Researcher: Which surface of the target does the binder cover?

Modeller: A mostly helical face of the terminase small subunit from Rubrivirga marina, with a neighbouring loop. It is largely hydrophobic, with an acidic patch along one side. All structures and binding outcomes here are computational estimates, and none has been measured.

Researcher: The target sequence is: MGSKRRRRLAGDRLETTARGEAEPRPFDLASPPRHLPLDEDAERLWRTHAPAAAERGDLDSATMMSFCLLCTQWSSVRSLLRRAHEAGDRGGLLTEQARAMVPDLIEQAEEWSLDGAVRADLASTAP

The starting binder, with 63 residues, is: EESEESRKLQHAKRFFRRMRRFFDPLFKALENLPDDDPALRKIFEDMMKQAKKFLQVILEFFR

Folding the sequences together gives this model.
Amino acid sequence: MGSKRRRRLAGDRLETTARGEAEPRPFDLASPPRHLPLDEDAERLWRTHAPAAAERGDLDSATMMSFCLLCTQWSSVRSLLRRAHEAGDRGGLLTEQARAMVPDLIEQAEEWSLDGAVRADLASTAP
Amino acid sequence: EESEESRKLQHAKRFFRRMRRFFDPLFKALENLPDDDPALRKIFEDMMKQAKKFLQVILEFFR
Repeated sequence: MGSKRRRRLAGDRLETTARGEAEPRPFDLASPPRHLPLDEDAERLWRTHAPAAAERGDLDSATMMSFCLLCTQWSSVRSLLRRAHEAGDRGGLLTEQARAMVPDLIEQAEEWSLDGAVRADLASTAP
Repeated sequence: EESEESRKLQHAKRFFRRMRRFFDPLFKALENLPDDDPALRKIFEDMMKQAKKFLQVILEFFR
């Protein structure tokens, strides 16, 4: 990890981000593979958070299905909370279901350093 | 002792456990939904349909 990571000149970080000459290949996972079963909202979550996860080395071909599940879990809780808000008095079951799903969502998000983002997002969508 | 295949198996086991913890409550909730709210039922049915898609993709990915 040492010397190979520092193979480049002094501008390694700058060269990687500024030039982007090799950028498209490290970001093959910035968009979800087309065969993954993501809905629109989960896909947006992937596109939002995958670049940082890939840059940290957390997201790769071995972990991508776990990330897909995370995005789907997150999207599902968001949808339940949104629909519960729209349902008003009739939204109790949707809220209860969303609440039951949050602990596992947070636990999984922690593995991706996204638990803070999840908590903030869900607080903004709660009634 | 930890080969690439052993690591893949550990990832798969962890993934299926998390998938069950995510989807089992939805399945149970769907079984207990009142019949007088088809919009609510559709929400849970769509989530279960997504679970089936996940299962098919996972079987392909980890075979």

How do they fit together?

Modeller: The binder lays two helices on the target. From the first, Phe15, Met19 and Phe22 cover the target's Met65 to Ser76 stretch, while Arg18 and Arg21 pair with its acidic residues. The second runs from the target's Leu94 to its loop at Pro37. Each trial mutates the best design so far, the parent.

Researcher: If we make I43L, do we lose predicted affinity?

Modeller: No, it is kept. The binder's Ile43, in the second helix, lies against the target's Arg83 and Leu94, while leucine retains only Arg83. Elsewhere the binder's Phe44 picks up the target's Leu80, which may compensate. The parent stays.

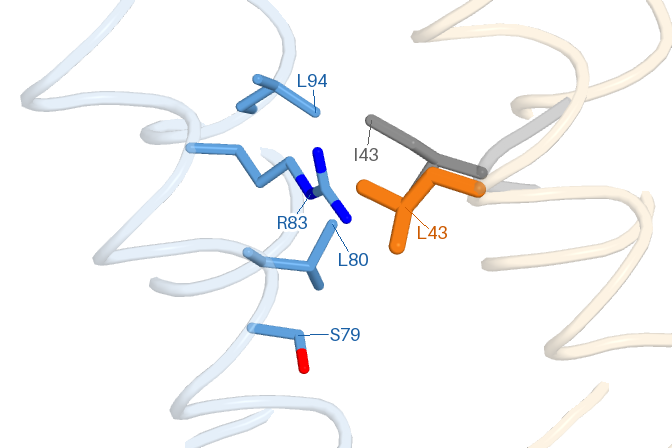
I43L near the target's Leu80, Arg83 and Leu94, with the old side chain gray, the new one orange and target residues blue. Each close-up shows one of several predicted models, with close polar atoms joined by dashes; the text goes by what most predictions agree on, which may be fewer bonds.

Researcher: In the model, does F54M tighten or loosen the complex?

Modeller: Neither. The binder's Phe54, further along that helix, sits against the target's Pro37, Cys68, Leu69 and Thr72, and methionine reaches all four. A flexible hydrophobic chain apparently can stand in for the ring. Phe54 remains.

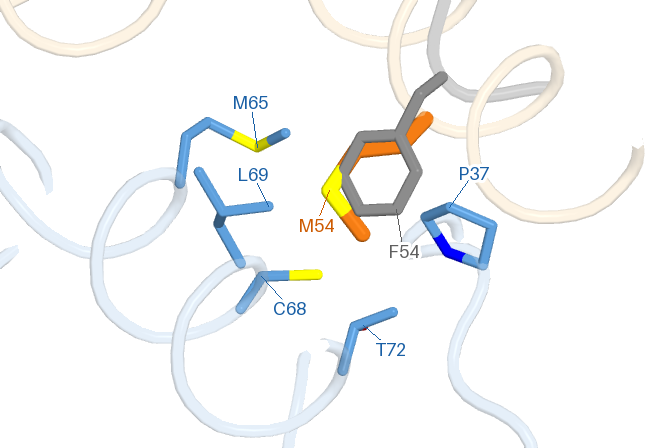
F54M with the target's Pro37, Cys68, Leu69 and Thr72.

Researcher: Is the P25G variant expected to hold the target more tightly?

Modeller: Seemingly yes. Proline and glycine both merely graze the target's Gln97, so direct contact does not explain it. Proline strains a helix, and removing it may let the binder's first helix settle differently. The binder's His11 gains a hydrogen bond to the target's Ser66, and Phe44 and Phe54 add packing, though Phe22 leaves the target's Ser76. P25G is carried forward.

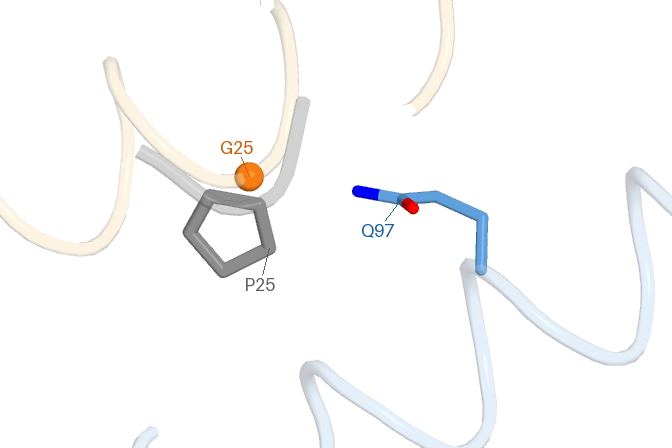
P25G beside the target's Gln97.

Researcher: Following K8I/L40T, how does predicted binding compare with the parent's?

Modeller: It is better. Early in the binder's first helix, Lys8 has no lasting contact, whereas isoleucine brushes the target's Ala62. In the second helix, Leu40 touches the target's Leu93 and Leu94, and threonine keeps only Leu94. The binder's Arg7 gains a salt bridge to the target's Asp60, while Asp37 loses one to the target's Arg90. Neither mutation can be credited separately, and both enter the parent.

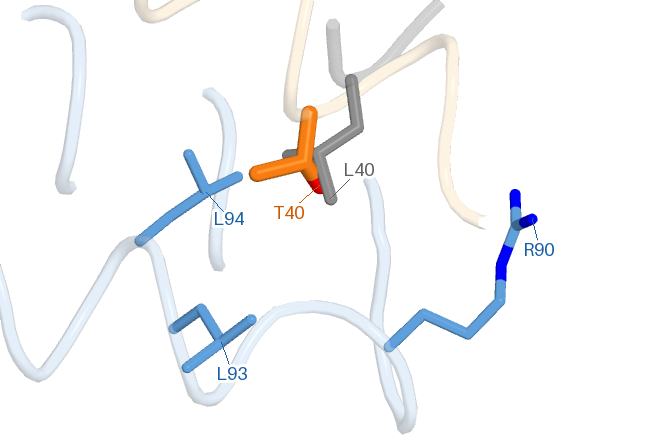
L40T with the target's Arg90, Leu93 and Leu94.

Researcher: If we swap in F54W/V57I, does the modelled binder hold on any differently?

Modeller: Yes, far more weakly. Tryptophan adds the target's Leu36, Leu38 and Thr72 but gives up Leu69. One turn along, isoleucine keeps the target's Leu36 and Pro37 but loses valine's contact with His35. Two enlarged side chains may crowd this loop, although the trial cannot separate their effects. Both are dropped.

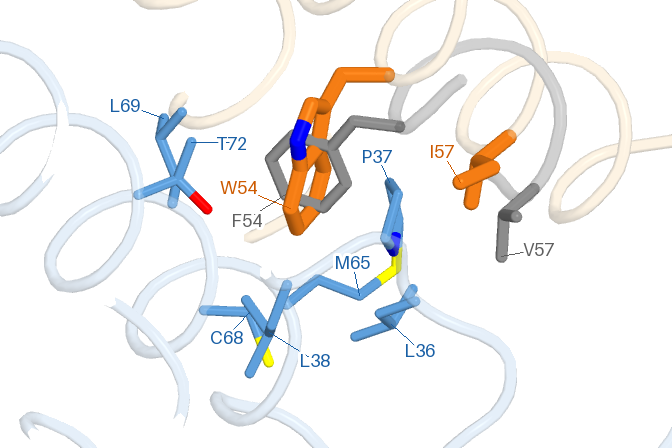
F54W/V57I among the target's Leu36, Pro37, Leu38, Cys68 and Leu69.

Researcher: Is it fair to say that A51Y outperforms the parent in predicted binding?

Modeller: Yes, it does. Ala51, in the middle of the binder's second helix, makes no sustained contact. Tyrosine rests against the target's Thr72 and Gln73 and hydrogen-bonds to Ser76. It plausibly fills unused space, with a hydroxyl that suits this polar stretch. The binder's Arg18 also gains a salt bridge to the target's Glu107, although Phe22 loses the target's Gln73. A51Y joins the parent.

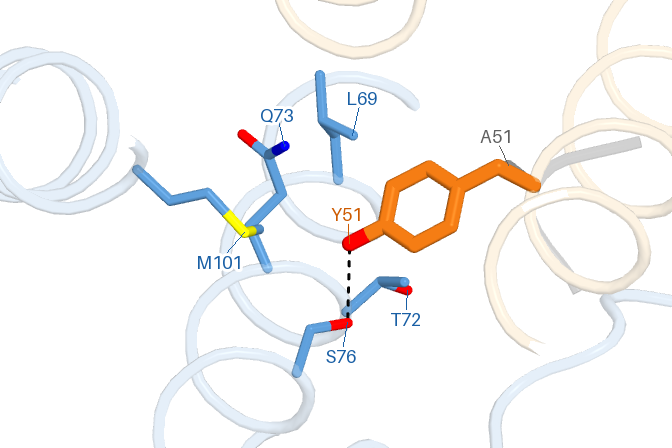
A51Y with the target's Thr72, Gln73 and Ser76.

Researcher: Does M19S cost us predicted affinity?

Modeller: Yes, a great deal. Met19, in the binder's first helix, covers the target's Leu69, which the short, polar serine hardly reaches. The Tyr51 hydrogen bond and the Arg18 bridge to the target's Glu107 also disappear. Removing hydrophobic bulk here probably unsettles the surrounding interface, so Met19 stays.

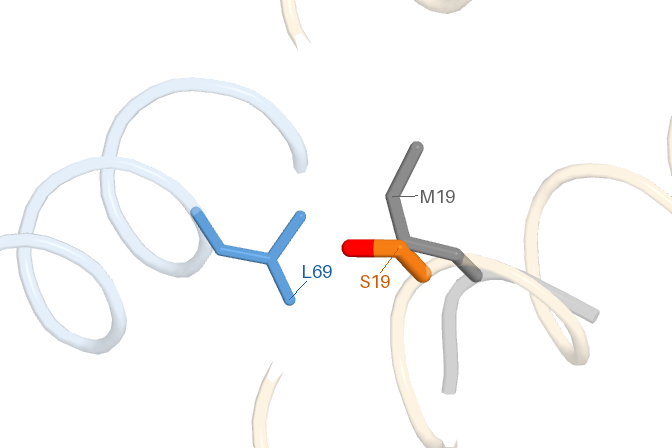
M19S beside the target's Leu69.

Researcher: Does F61A make the computed complex tighter or looser?

Modeller: It is essentially unchanged. Near the binder's C-terminus, Phe61 leans on the target's His35 and Met64, and alanine holds neither. These peripheral contacts seem to contribute little. The parent is retained.

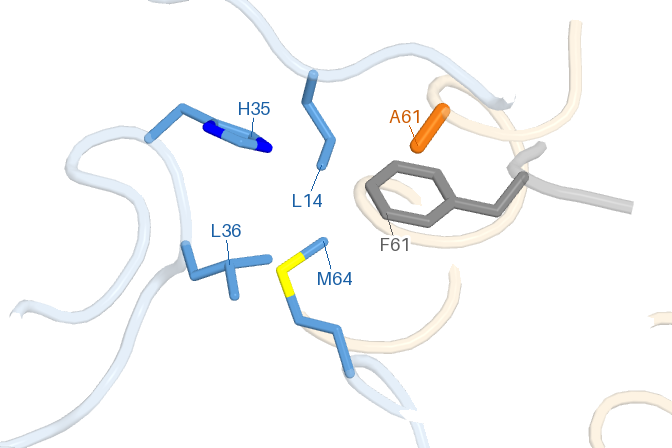
F61A with the target's His35, Leu36 and Met64.

Researcher: Does the D46K/M47F variant grip more tightly in the model?

Modeller: Seemingly not; its grip loosens sharply. Position 46, in the binder's second helix, has no persistent contact as aspartate or lysine. Met47 touches the target's Leu80, and phenylalanine adds Ser76. However, the binder's Arg18 and Arg21 both lose the target's Glu107, and Ile43 loses Leu94. The rigid ring might shift the binder, but the charge reversal could also matter. Neither is kept.

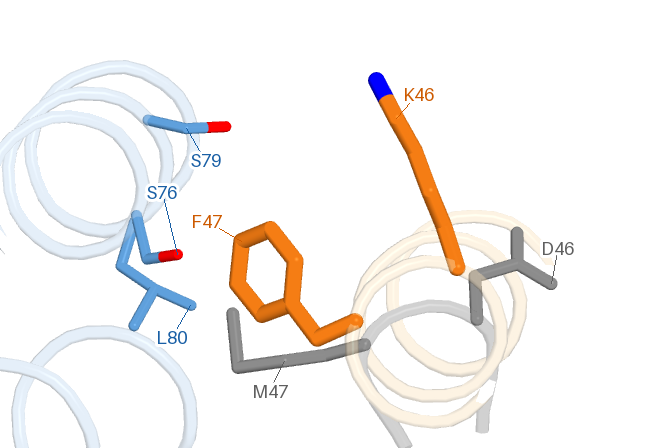
D46K/M47F near the target's Ser76, Ser79 and Leu80.

Researcher: After K13R/D46K, how does expected binding compare with the parent's?

Modeller: It is comparable. Neither binder position engages the target before or after, and K13R preserves the charge in the first helix. Since D46K is tolerated here, M47F becomes the likelier cause of the previous loss, though it is not isolated. The parent stands.

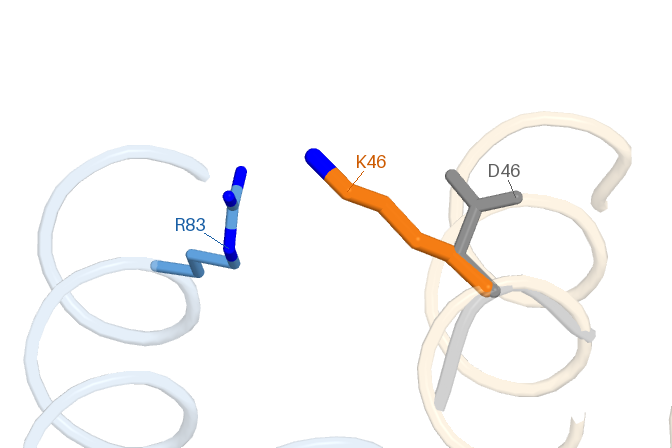
D46K with the target's Arg83.

Researcher: With F62Y swapped in, does the predicted hold change?

Modeller: Not really. At the end of the binder's second helix, either ring rests on the target's Met65. The added hydroxyl makes no hydrogen bond to the target, which may be why it brings nothing. Phe62 stays.

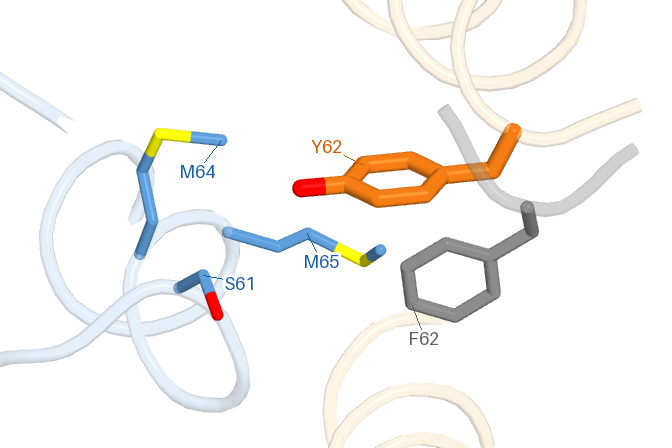
F62Y with the target's Ser61, Met64 and Met65.

Researcher: Would you say F15A/F54H beats the parent in computed binding?

Modeller: No, it underperforms. The binder's Phe15 covers the target's Met65 and Leu69, while alanine only skims Ser66 and Leu69. His54 hydrogen-bonds to the backbone of the target's Pro37 and adds Thr72, but loses Cys68. Both bridges to the target's Glu107 go too. Less hydrophobic cover is a plausible cause, though either mutation could be responsible. Both are discarded.

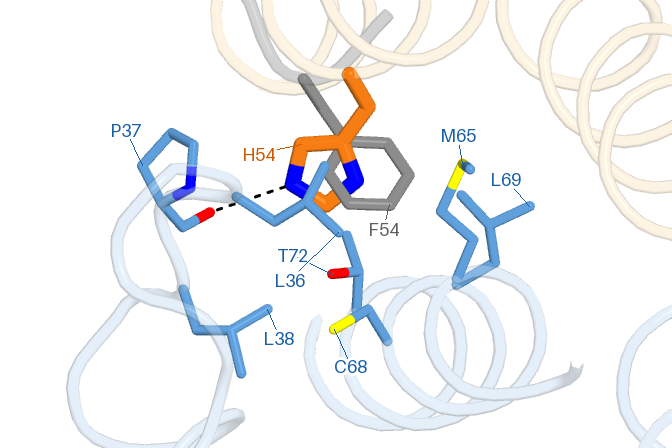
F54H with the target's Pro37, Cys68, Leu69 and Thr72.

Researcher: If we make F15A/M47F, does predicted affinity fall?

Modeller: Yes, it falls. The binder's Ala15 keeps the target's Met65 but not Leu69, and Phe47 again spans the target's Ser76 and Leu80. The Glu107 bridges break, and the binder's Tyr51 leaves the target's Gln73. Both mutations are suspect, but this loss is smaller than with D46K/M47F, so their effects may depend on context. The parent is unchanged.

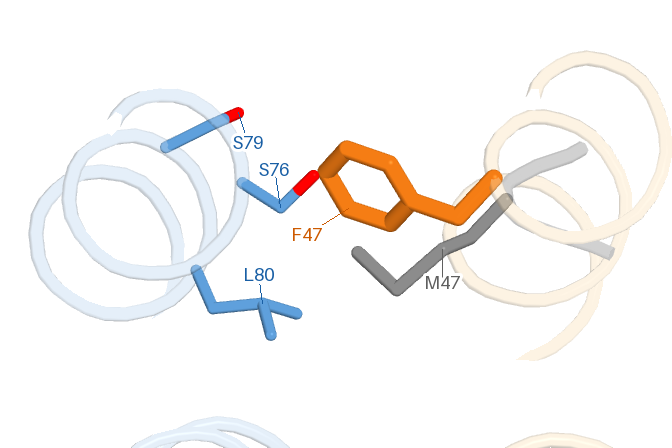
M47F with the target's Ser76, Ser79 and Leu80.

Researcher: In the model, does E4Q/A29F tighten or loosen the complex?

Modeller: It loosens it. Near the binder's N-terminus, Glu4 grazes the target's Ala62, and glutamine grazes Ser61 as well. At the other end of that helix, Ala29 scarcely meets the target's Gln97, whereas phenylalanine lies against Leu93, Glu96 and Gln97. The binder's Arg18 loses the target's Glu107, but the contacts give no clear explanation. Neither mutation is adopted.

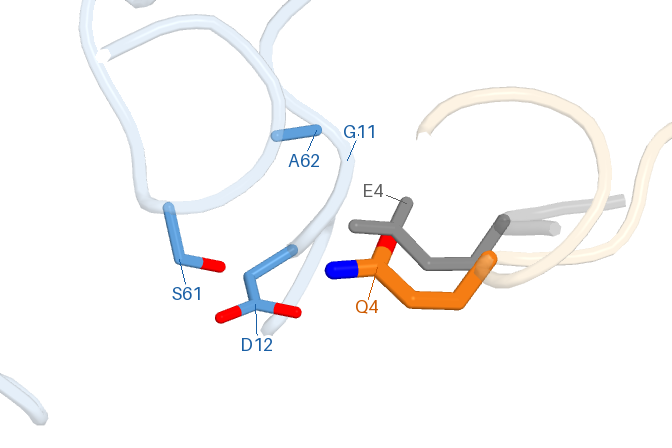
E4Q with the target's Ser61 and Ala62.

Researcher: Is I43Y predicted to hold on more tightly?

Modeller: Seemingly not; its grip stays similar. Tyrosine keeps isoleucine's contacts with the target's Arg83 and Leu94, adds Leu80 and hydrogen-bonds to Ser79. Meanwhile the binder's Met19 loses the target's Leu69, and Pro34 loses Leu93, so gains and losses may cancel. Ile43 remains.

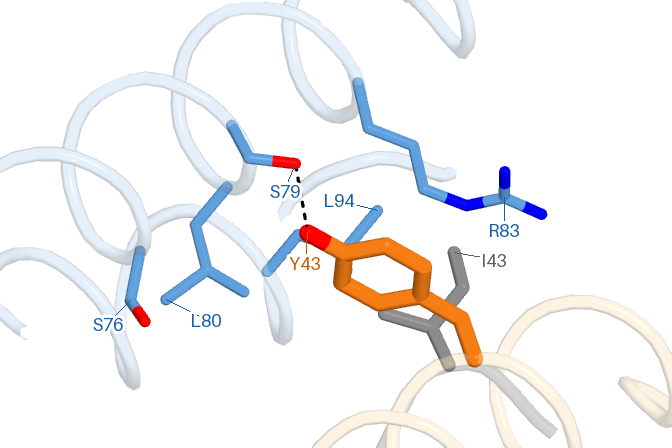
I43Y with the target's Ser79, Leu80, Arg83 and Leu94.

Researcher: Following F54W alone, how does modelled binding compare with the parent's?

Modeller: It is far worse. Tryptophan keeps phenylalanine's partners and adds the target's Leu36, Thr72 and a hydrogen bond to the Pro37 backbone. Yet the binder's Phe61 and Phe62 come off the target's Met64 and Met65, and Arg18 loses the target's Glu107. The larger ring probably wedges the binder out of position. F54W could therefore account for the earlier loss alongside V57I. Phe54 stays.

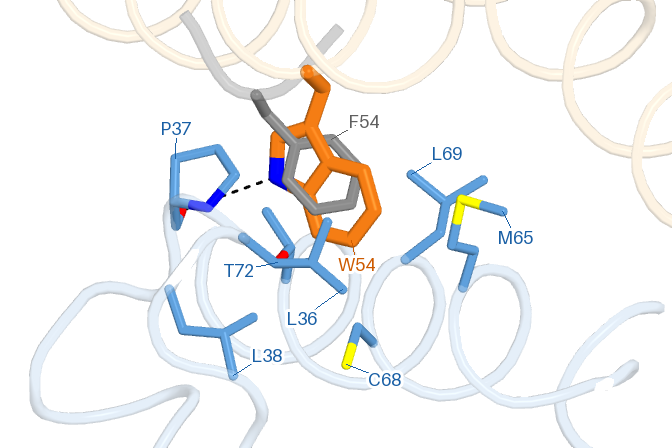
F54W with the target's Leu36, Pro37, Cys68, Leu69 and Thr72.

Researcher: If we swap in F61L, is the predicted hold any different?

Modeller: Not really. Like alanine, leucine lets go of the target's His35 and Met64, again suggesting that the binder can spare this ring. The parent is kept.

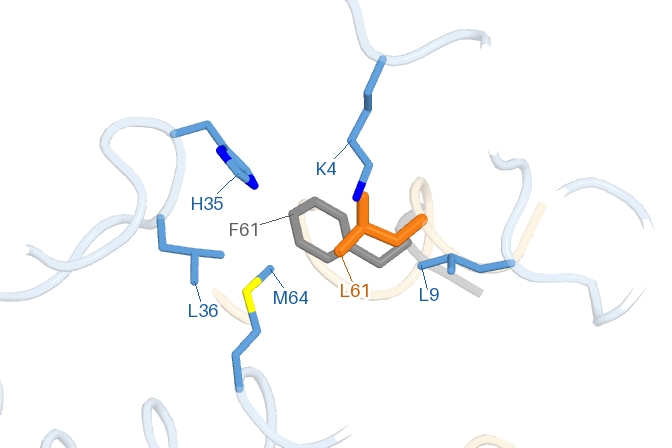
F61L with the target's His35, Leu36 and Met64.

Researcher: Which design is best overall?

Modeller: The one carrying K8I/P25G/L40T/A51Y. It is predicted to bind far better than the starting design, with a confidently modelled interface. Its sequence is: EESEESRILQHAKRFFRRMRRFFDGLFKALENLPDDDPATRKIFEDMMKQYKKFLQVILEFFR

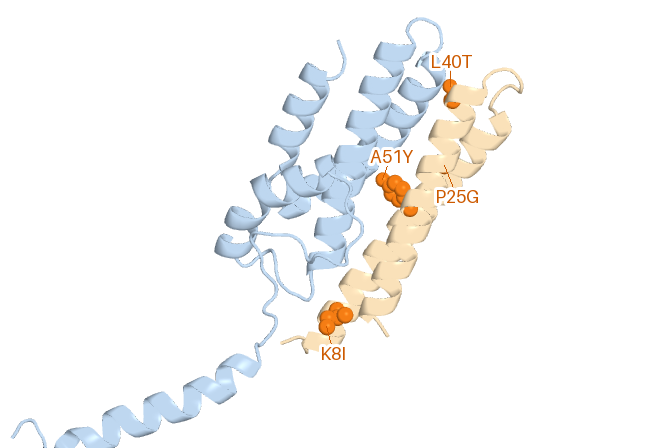
The final complex, with the target pale blue, the binder pale orange and side chains that differ from the start as orange spheres.

Researcher: What does this target want from a binder?

Modeller: The predictions favor hydrophobic cover around the target's Met65, Cys68 and Leu69, supplied by the binder's Met19, Phe54 and probably Phe15. Position 54 accepts phenylalanine or methionine. They also favor tyrosine at binder position 51, reaching the target's Thr72, Gln73 and Ser76, and glycine over proline at 25. Ile8 and Thr40 are supported only as a pair.

The binder's Arg18 and Arg21 suit the acidic patch of Asp104, Glu107 and Glu111. Every weaker variant of the final design loses the bridge from Arg18 to Glu107, though that may be a symptom of a shifted binder. Positions 43, 61 and 62 tolerate the substitutions tried.

The predictions argue against serine at 19 and tryptophan at 54 and, less certainly, against alanine at 15 and phenylalanine at 47. Extra contacts from a larger side chain seem to help only when the rest of the interface can stay seated.